# Tuning a minibinder against a STAS/SEC14 domain protein

The target is a STAS/SEC14 domain-containing protein from Cytophagales.

Target sequence: MPRVQLSAPDNRYFTSYFDEELKLYEIVWHEESEKMDEEEYKALMLNDRDLLTQYYHKVNYIIINLVHRLHTMSPELQDWSSAHISPTFVNHLGVFKVAVVNSKDFSTQFSIEQALEEDNVTEEMVKIRYFDEEQEARSWLLGL

Starting minibinder: MTPKQRRSLERLFAFYEAVKEEIERELRAGGPPTGIAERYFDDFREFVARYKERHGLSPEVRELFRKLEELAPLMRRLLA

Computed backbone of the complex, before any changes:
């Protein structure tokens, strides 16, 4: 599977990948995410958004691995993401399925669900599902 | 109420249960608070307030505020 790493090697908060054959964006969150501030979040997410837009142009699928994430999105950060990240992924890049591998931290999980489900752009255009296990998420996402 | 609003509200009630469970677990443990229950309580309070701000008062929102009031003395006991 020829995937490339999008995230910088020194990004301690998440590692992200893009698989060109599948058109799959993968983001794997790390425990160090607990220490990420809002400006770091915005900068890193914009960077991935911009790399995908500039070099790859099409994304069908997203898998978000939250198993180790400890960063809770404030309501304001959720609004920011809905305004600046989601529209590019859905309307420009063409994402139509998102699989989430659930966080063990309830507050983190709730904030992500709220951000994804309150997004006006994704309401009718994207199927979003939540899984406790990564393999189940991948099977659903890829139509297996 | 939209399907999105309904799901968000259902998840807020589940969040209440998670906060309560964490407070009770930390009280039972008897040692210094871990910080997790306090973080959950503060986040839950913020998310309930934001839901009310966006969608207004309803019987369900009033119930969520009652649940916050029920949790407050437990949090005070935990942090004492």
């Amino acid at each position: 599977m020829p995937r490339v790493q999008l995230s910088a090697p020194d990004n301690r908060y998440f590692t992200s990948y893009f698989d060109e054959e599948l058109k799959l964006y993968e983001i794997v969150w790390h425990e160090e995410s607990e220490k990420m501030d809002e400006e770091e979040y915005k900068a890193l997410m914009l960077n991935d958004r911009d790399l995908l837009t500039q070099y790859y142009h099409k994304v069908n699928y997203i898998i978000i691995n939250l198993v180790h994430r400890l960063h809770t999105m404030s309501p304001e950060l959720q609004d920011w993401s809905s305004a600046h990240i989601s529209p590019t992924f859905v309307n420009h890049l063409g994402v139509f399925k998102v699989a989430v591998v659930n966080s063990k931290d309830f507050s983190t999980q709730f904030s992500i669900e709220q951000a994804l489900e309150e997004d006006n752009v994704t309401e009718e255009m994207v199927k979003i599902r939540y899984f406790d296990e990564e393999q189940e998420a991948r099977s659903w996402l890829l139509g297996l | 109420m939209t399907p999105k609003q309904r799901r968000s509200l259902e998840r807020l009630f589940a969040f209440y249960e998670a906060v309560k469970e964490e407070i009770e677990r930390e009280l039972r443990a008897g040692g210094p608070p871990t910080g997790i229950a306090e973080r959950y309580f503060d986040d839950f309070r913020e998310f309930v307030a934001r839901y009310k701000e966006r969608h207004g008062l309803s019987p369900e929102v009033r119930e969520l505020f009652r649940k916050l009031e029920e949790l407050a003395p437990l949090m005070r006991r935990l942090l004492a």

Every structure and binding outcome here is a computed prediction, with no measurement behind it.

## The charged edges

The first candidate swaps R to H at position 7, in the binder's helix 1, where arginine forms a salt bridge with target E117. Carrying this swap, the binder is predicted to attach more firmly. Histidine only grazes E117, and binder K4 loses its contacts with target E118 and E123, so the contacts don't explain the gain. This becomes the parent, the best design so far, on which new swaps are made.

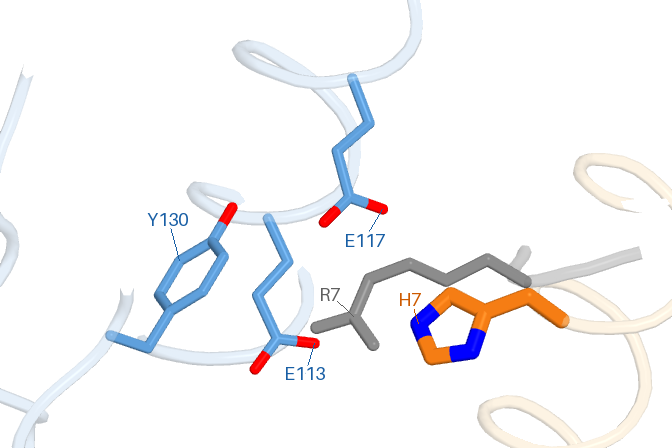
R (gray) to H (orange) at position 7, with target E113, E117 and Y130 in blue. The close-ups each come from a single predicted structure, whose polar contacts are dashed; a bond that most other predictions lack is treated as absent in the text.

Next come two swaps in helix 2: E to S at position 46 and R to L at position 54. The glutamate rests on target P75, near the like-charged E76, while the arginine pairs with target D79 and E118. Relative to the parent, the swaps lower predicted affinity. Both new residues make only glancing contact. The lost salt bridges are a plausible cause, though neither swap is isolated.

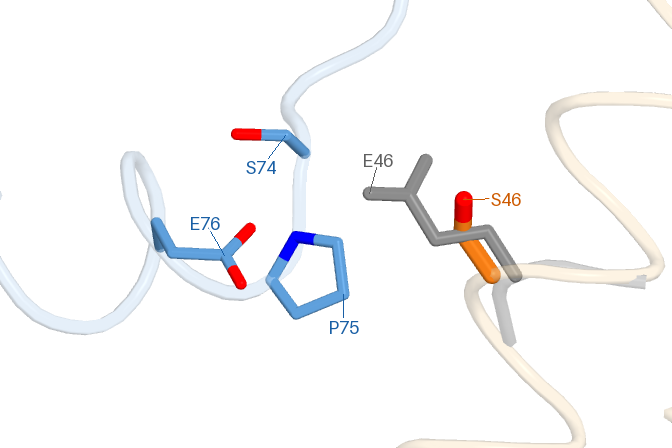
E to S at position 46, with target S74, P75 and E76.

## Around the target's F106 and D79

Swapping A to D at position 18 replaces a helix 1 alanine that sits against target F106. This variant is expected to bind far less avidly than the parent. It has no reliable modelled placement, perhaps because a carboxylate is costly to bury against a nonpolar ring.

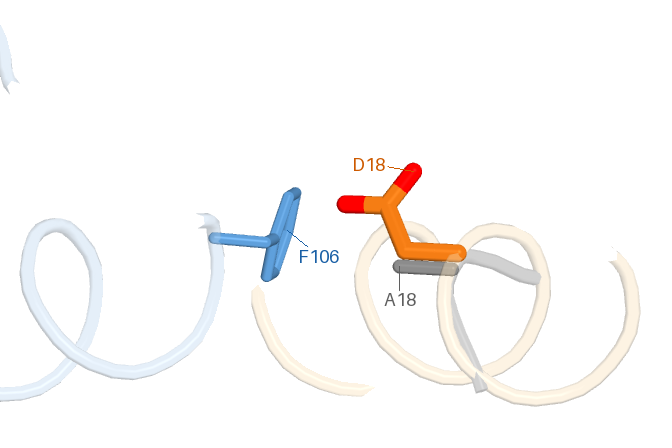
A to D at position 18, laid onto the earlier design's pose, with target F106.

One turn away, F to Y at position 15 alters a ring nestled among target F106, S107 and F110. Predicted engagement wanes sharply, and the binding arrangement becomes uncertain. Tyrosine adds only a hydroxyl, which may find neither room nor a hydrogen-bond partner here.

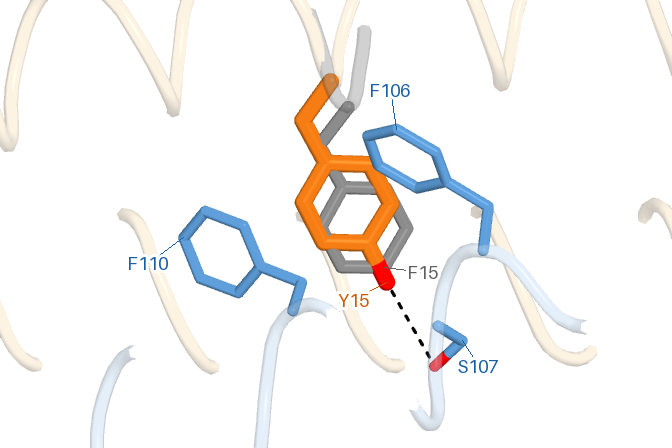
F to Y at position 15, with target F106, S107 and F110.

R to H at position 54 revisits the arginine bridging target D79 and E118. Following this swap, the modelled complex shows severely impaired binding. Histidine merely brushes E118. Shorter and mostly neutral, it probably cannot stand in for arginine between the acids.

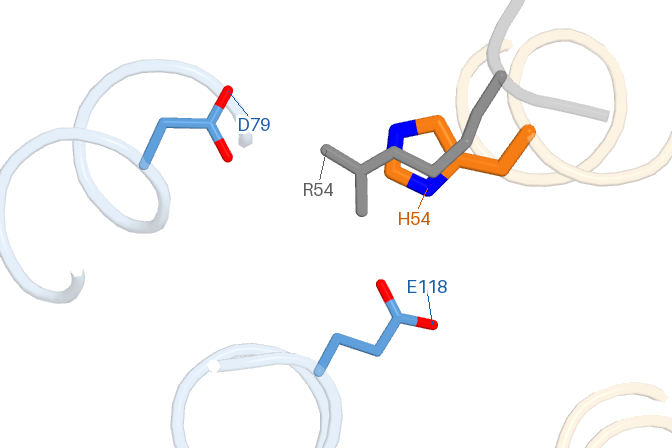
R to H at position 54, with target D79 and E118.

A to T at position 18 again changes the alanine against target F106. Predicted affinity falls steeply, and no dependable pose emerges. Since neutral threonine fares badly too, size or polarity seems a better explanation than charge alone.

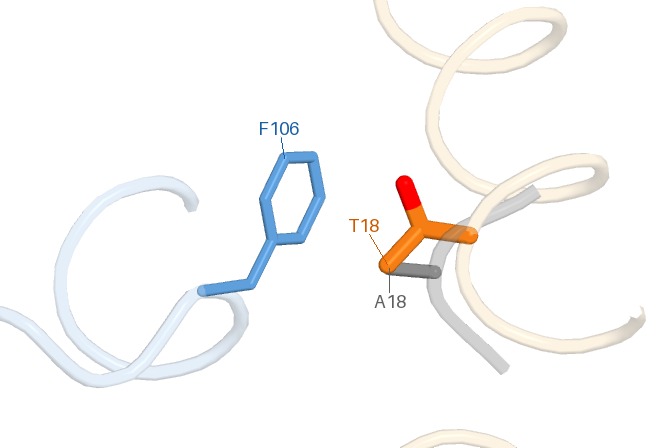
A to T at position 18, with target F106.

## The middle of both helices

This candidate combines V to L at position 19 with D to Y at position 43. The valine, in helix 1, has no lasting target contact; the aspartate, in helix 2, touches target T72 and hydrogen-bonds to S107. With both swaps, the binder is expected to hold on more firmly.

Leucine still makes no consistent contact, but tyrosine lies against target T72 and S74 and hydrogen-bonds to the T72 backbone. Binder R39 also gains a hydrogen bond to target S107. The ring may suit this target loop, though the swaps share the credit. Both carry forward in the new parent.

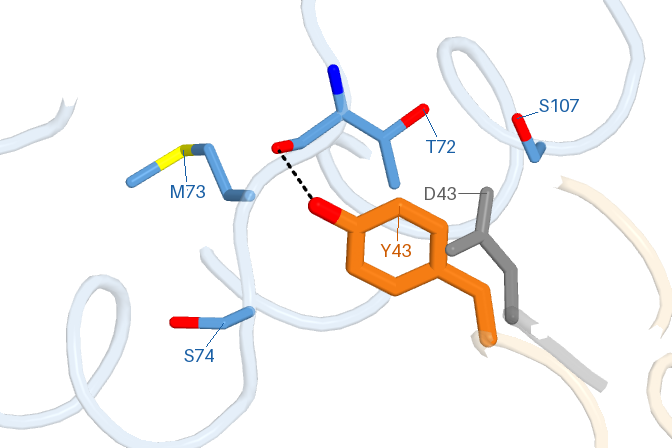
D to Y at position 43, with target T72, M73, S74 and S107.

R to K at position 11 arrives with E to W at position 46. The helix 1 arginine lies on target F110 and forms a salt bridge with E113, while the glutamate touches target P75. Together, the swaps greatly lower predicted affinity. The pose is too uncertain to show whether lysine's shorter reach or tryptophan's bulk is responsible.

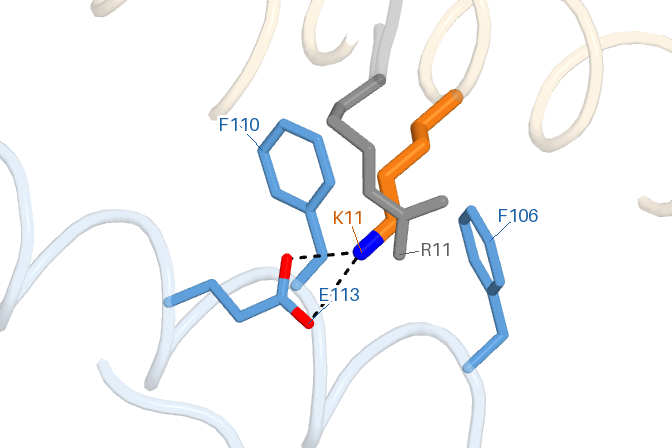
R to K at position 11, with target F106, F110 and E113.

A to R at position 14 replaces another helix 1 alanine touching target F106. This variant is predicted to bind less avidly than the parent. Arginine hardly meets the ring, and new polar contacts from binder H7, S8 and R11 to target E117 and E118 apparently fail to compensate. A small nonpolar side chain probably fits better.

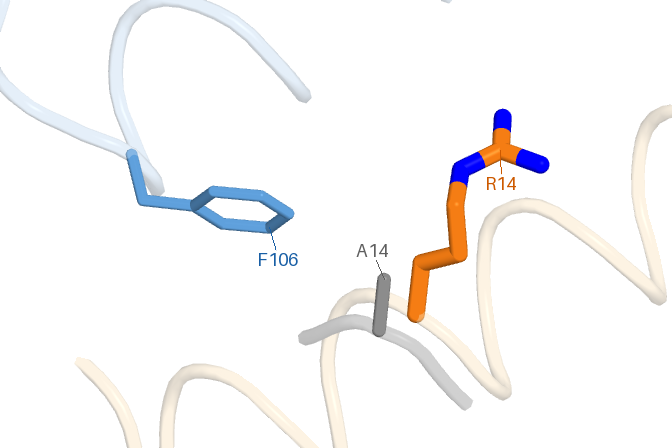
A to R at position 14, with target F106.

## The early turns of the helices

H to R at position 7 restores the starting residue where histidine skims target E117. Predicted engagement drops sharply, even though arginine forms salt bridges with target E117 and E123. The contacts again offer no explanation, but both directions of the swap favor histidine.

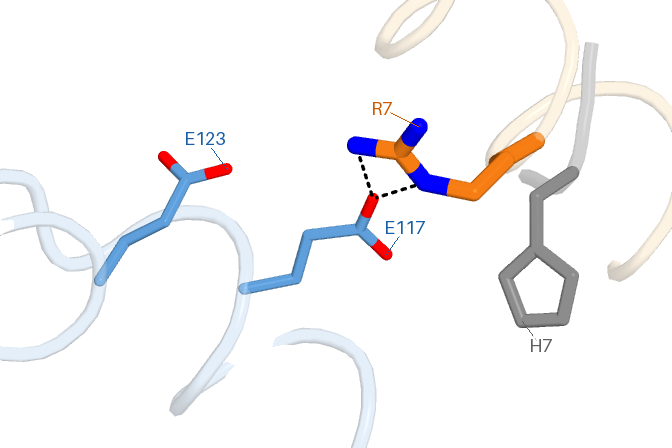
H to R at position 7, with target E117 and E123.

The next pair is S to A at position 8 and I to R at position 36. The serine lightly touches target E118, and the isoleucine, in helix 2, has no regular partner. The modelled complex shows essentially unchanged binding, so the parent stays. Alanine makes no stable contact, arginine just reaches target D105, and binder R39 and R50 lose hydrogen bonds. The effects may be small, or may cancel.

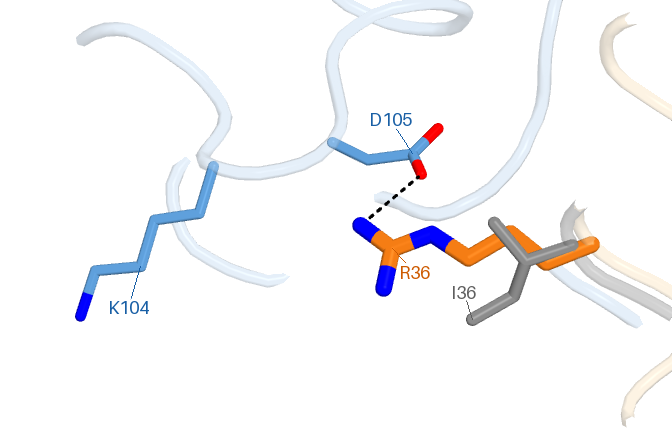
I to R at position 36, with target K104 and D105.

Another candidate joins K to Y at position 4 with R to P at position 11. The lysine hydrogen-bonds to the backbone of target E117, and the arginine engages target F110 and E113. Predicted affinity falls a long way, leaving no trustworthy pose. Proline may disrupt helix 1, but its effect cannot be separated from the tyrosine's.

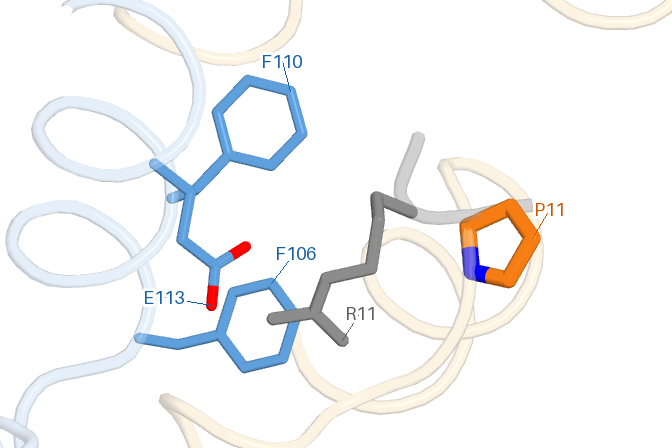
R to P at position 11, laid onto the earlier design's pose, with target F106, F110 and E113.

## Beside the target's P75 and its aromatic patch

E to Q at position 46 removes the charge from a side chain resting on target P75. Carrying glutamine, the binder is predicted to attach more firmly. The P75 contact remains, binder S8 gains a hydrogen bond to target E118, and binder R50 loses polar contacts with target P75 and E118. Less repulsion from nearby target E76 may explain the gain. This is the new parent.

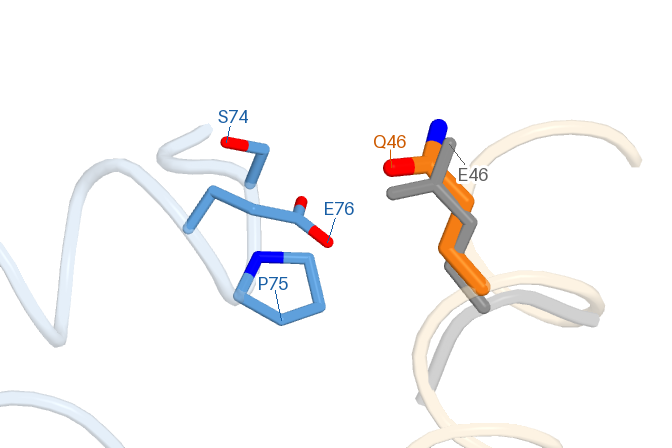
E to Q at position 46, with target S74, P75 and E76.

Y to K at position 40 replaces a helix 2 ring that covers target D105, F106 and S107, hydrogen-bonding to D105 and the F106 backbone. Against the parent, the swap lowers computed affinity greatly. Lysine touches S107 and pairs with D105, but the F106 contacts vanish and binder R39 loses its own bridge to D105. A charge pair seems a poor substitute for tyrosine's combination of packing and hydrogen bonding.

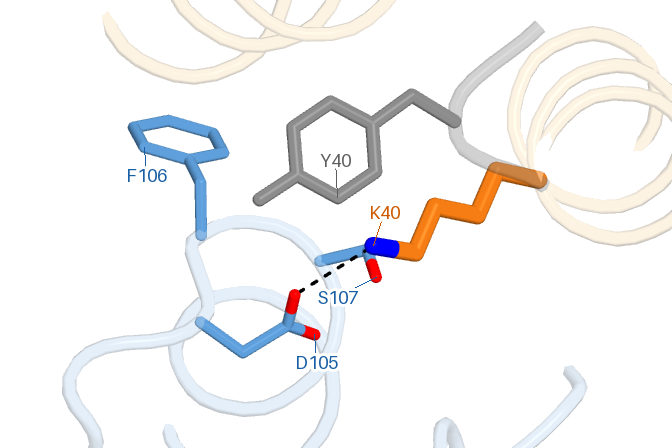
Y to K at position 40, with target D105, F106 and S107.

R to V at position 11 changes only the arginine spanning target F110 and E113. This variant is expected to bind much less avidly. Valine still touches F110, but the salt bridge is gone and binder F15 loses contact with F110. The site probably needs both arginine's long nonpolar stem and its charged tip.

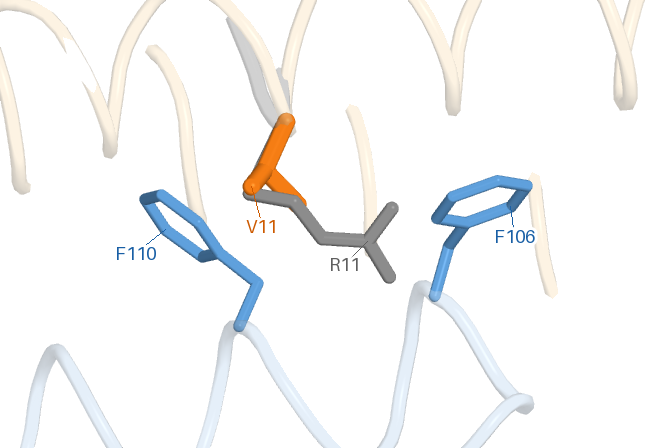
R to V at position 11, with the old binder laid onto the new pose, beside target F106 and F110.

## Helix 2 and the target's T72 loop

Y to N at position 43 replaces the ring lying on target T72 and S74. Predicted engagement wanes. Asparagine hydrogen-bonds to target T72 and S107 but gives up S74, and binder R39 loses its bond to S107. Tyrosine's broader coverage of the loop may matter more than the new polar contacts.

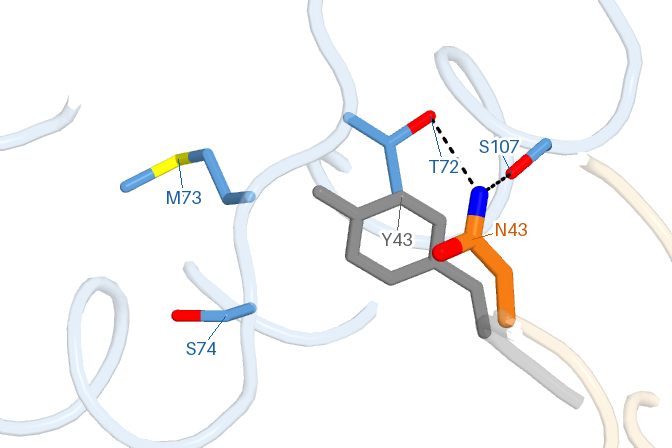
Y to N at position 43, with target T72, M73, S74 and S107.

Y to H at position 43 puts a different ring against the same loop. The modelled complex shows badly impaired binding. Histidine touches target T72 but lacks the backbone hydrogen bond and the S74 contact, and binder R39 again releases target S107. A ring alone seems insufficient without tyrosine's reach and hydroxyl.

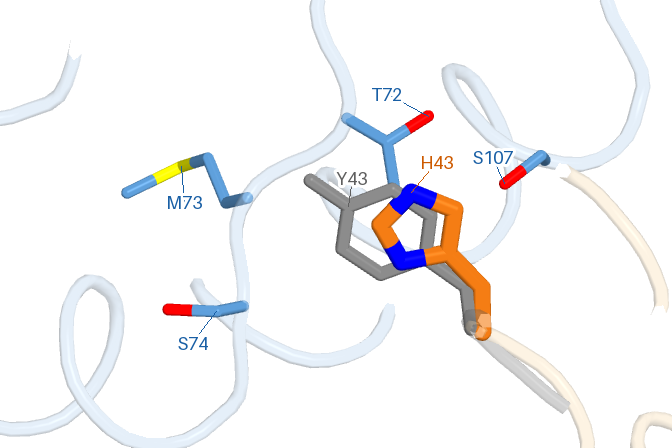
Y to H at position 43, with target T72, M73, S74 and S107.

R to H at position 39 comes with R to S at position 54. The first arginine engages target D105 and S107, the second target D79 and E118. Predicted affinity falls steeply. Histidine only grazes target T72, and serine has no lasting contact. Lost salt bridges are the likely cause, though each swap's share is unknown.

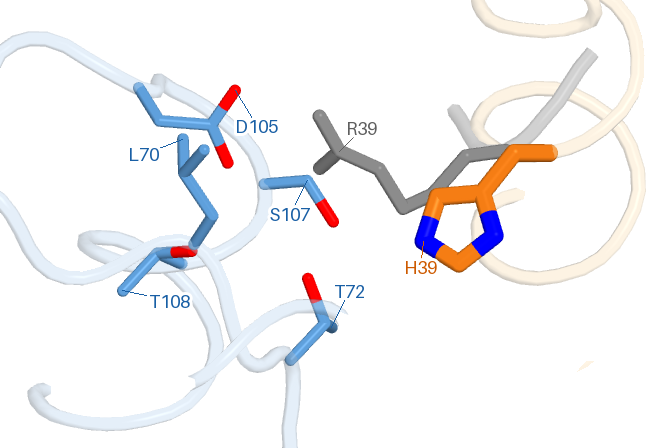
R to H at position 39, with target L70, T72, D105, S107 and T108.

## The whole interface

The best design is predicted to bind far better than the start, with a confidently modelled interface. It carries R to H at position 7, V to L at position 19, D to Y at position 43 and E to Q at position 46.

Final sequence: MTPKQRHSLERLFAFYEALKEEIERELRAGGPPTGIAERYFDYFRQFVARYKERHGLSPEVRELFRKLEELAPLMRRLLA

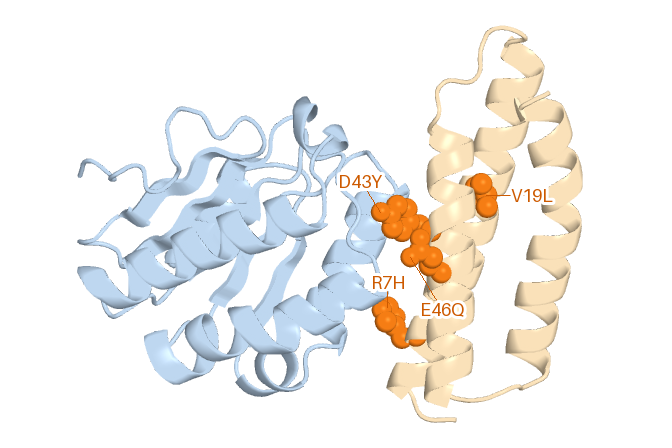
The final complex, with the target pale blue, the binder pale orange and side chains that differ from the start as orange spheres.

The predictions favor a close nonpolar fit around target F106 and F110: phenylalanine at binder position 15 and small alanines at 14 and 18. Binder L12 and F47 also contact this patch, but are untested. Tyrosines suit positions 40 and 43, where they combine packing with hydrogen bonds to the target's backbone.

Around that core, the predictions favor arginines at binder positions 11 and 54, and possibly 39, to reach the target's acids, along with neutral glutamine at 46. They argue against larger or polar replacements beside target F106, shortening those arginines, and probably proline within helix 1. Extra salt bridges are no guarantee, though: at position 7, histidine gives better predicted binding than arginine despite touching the target less.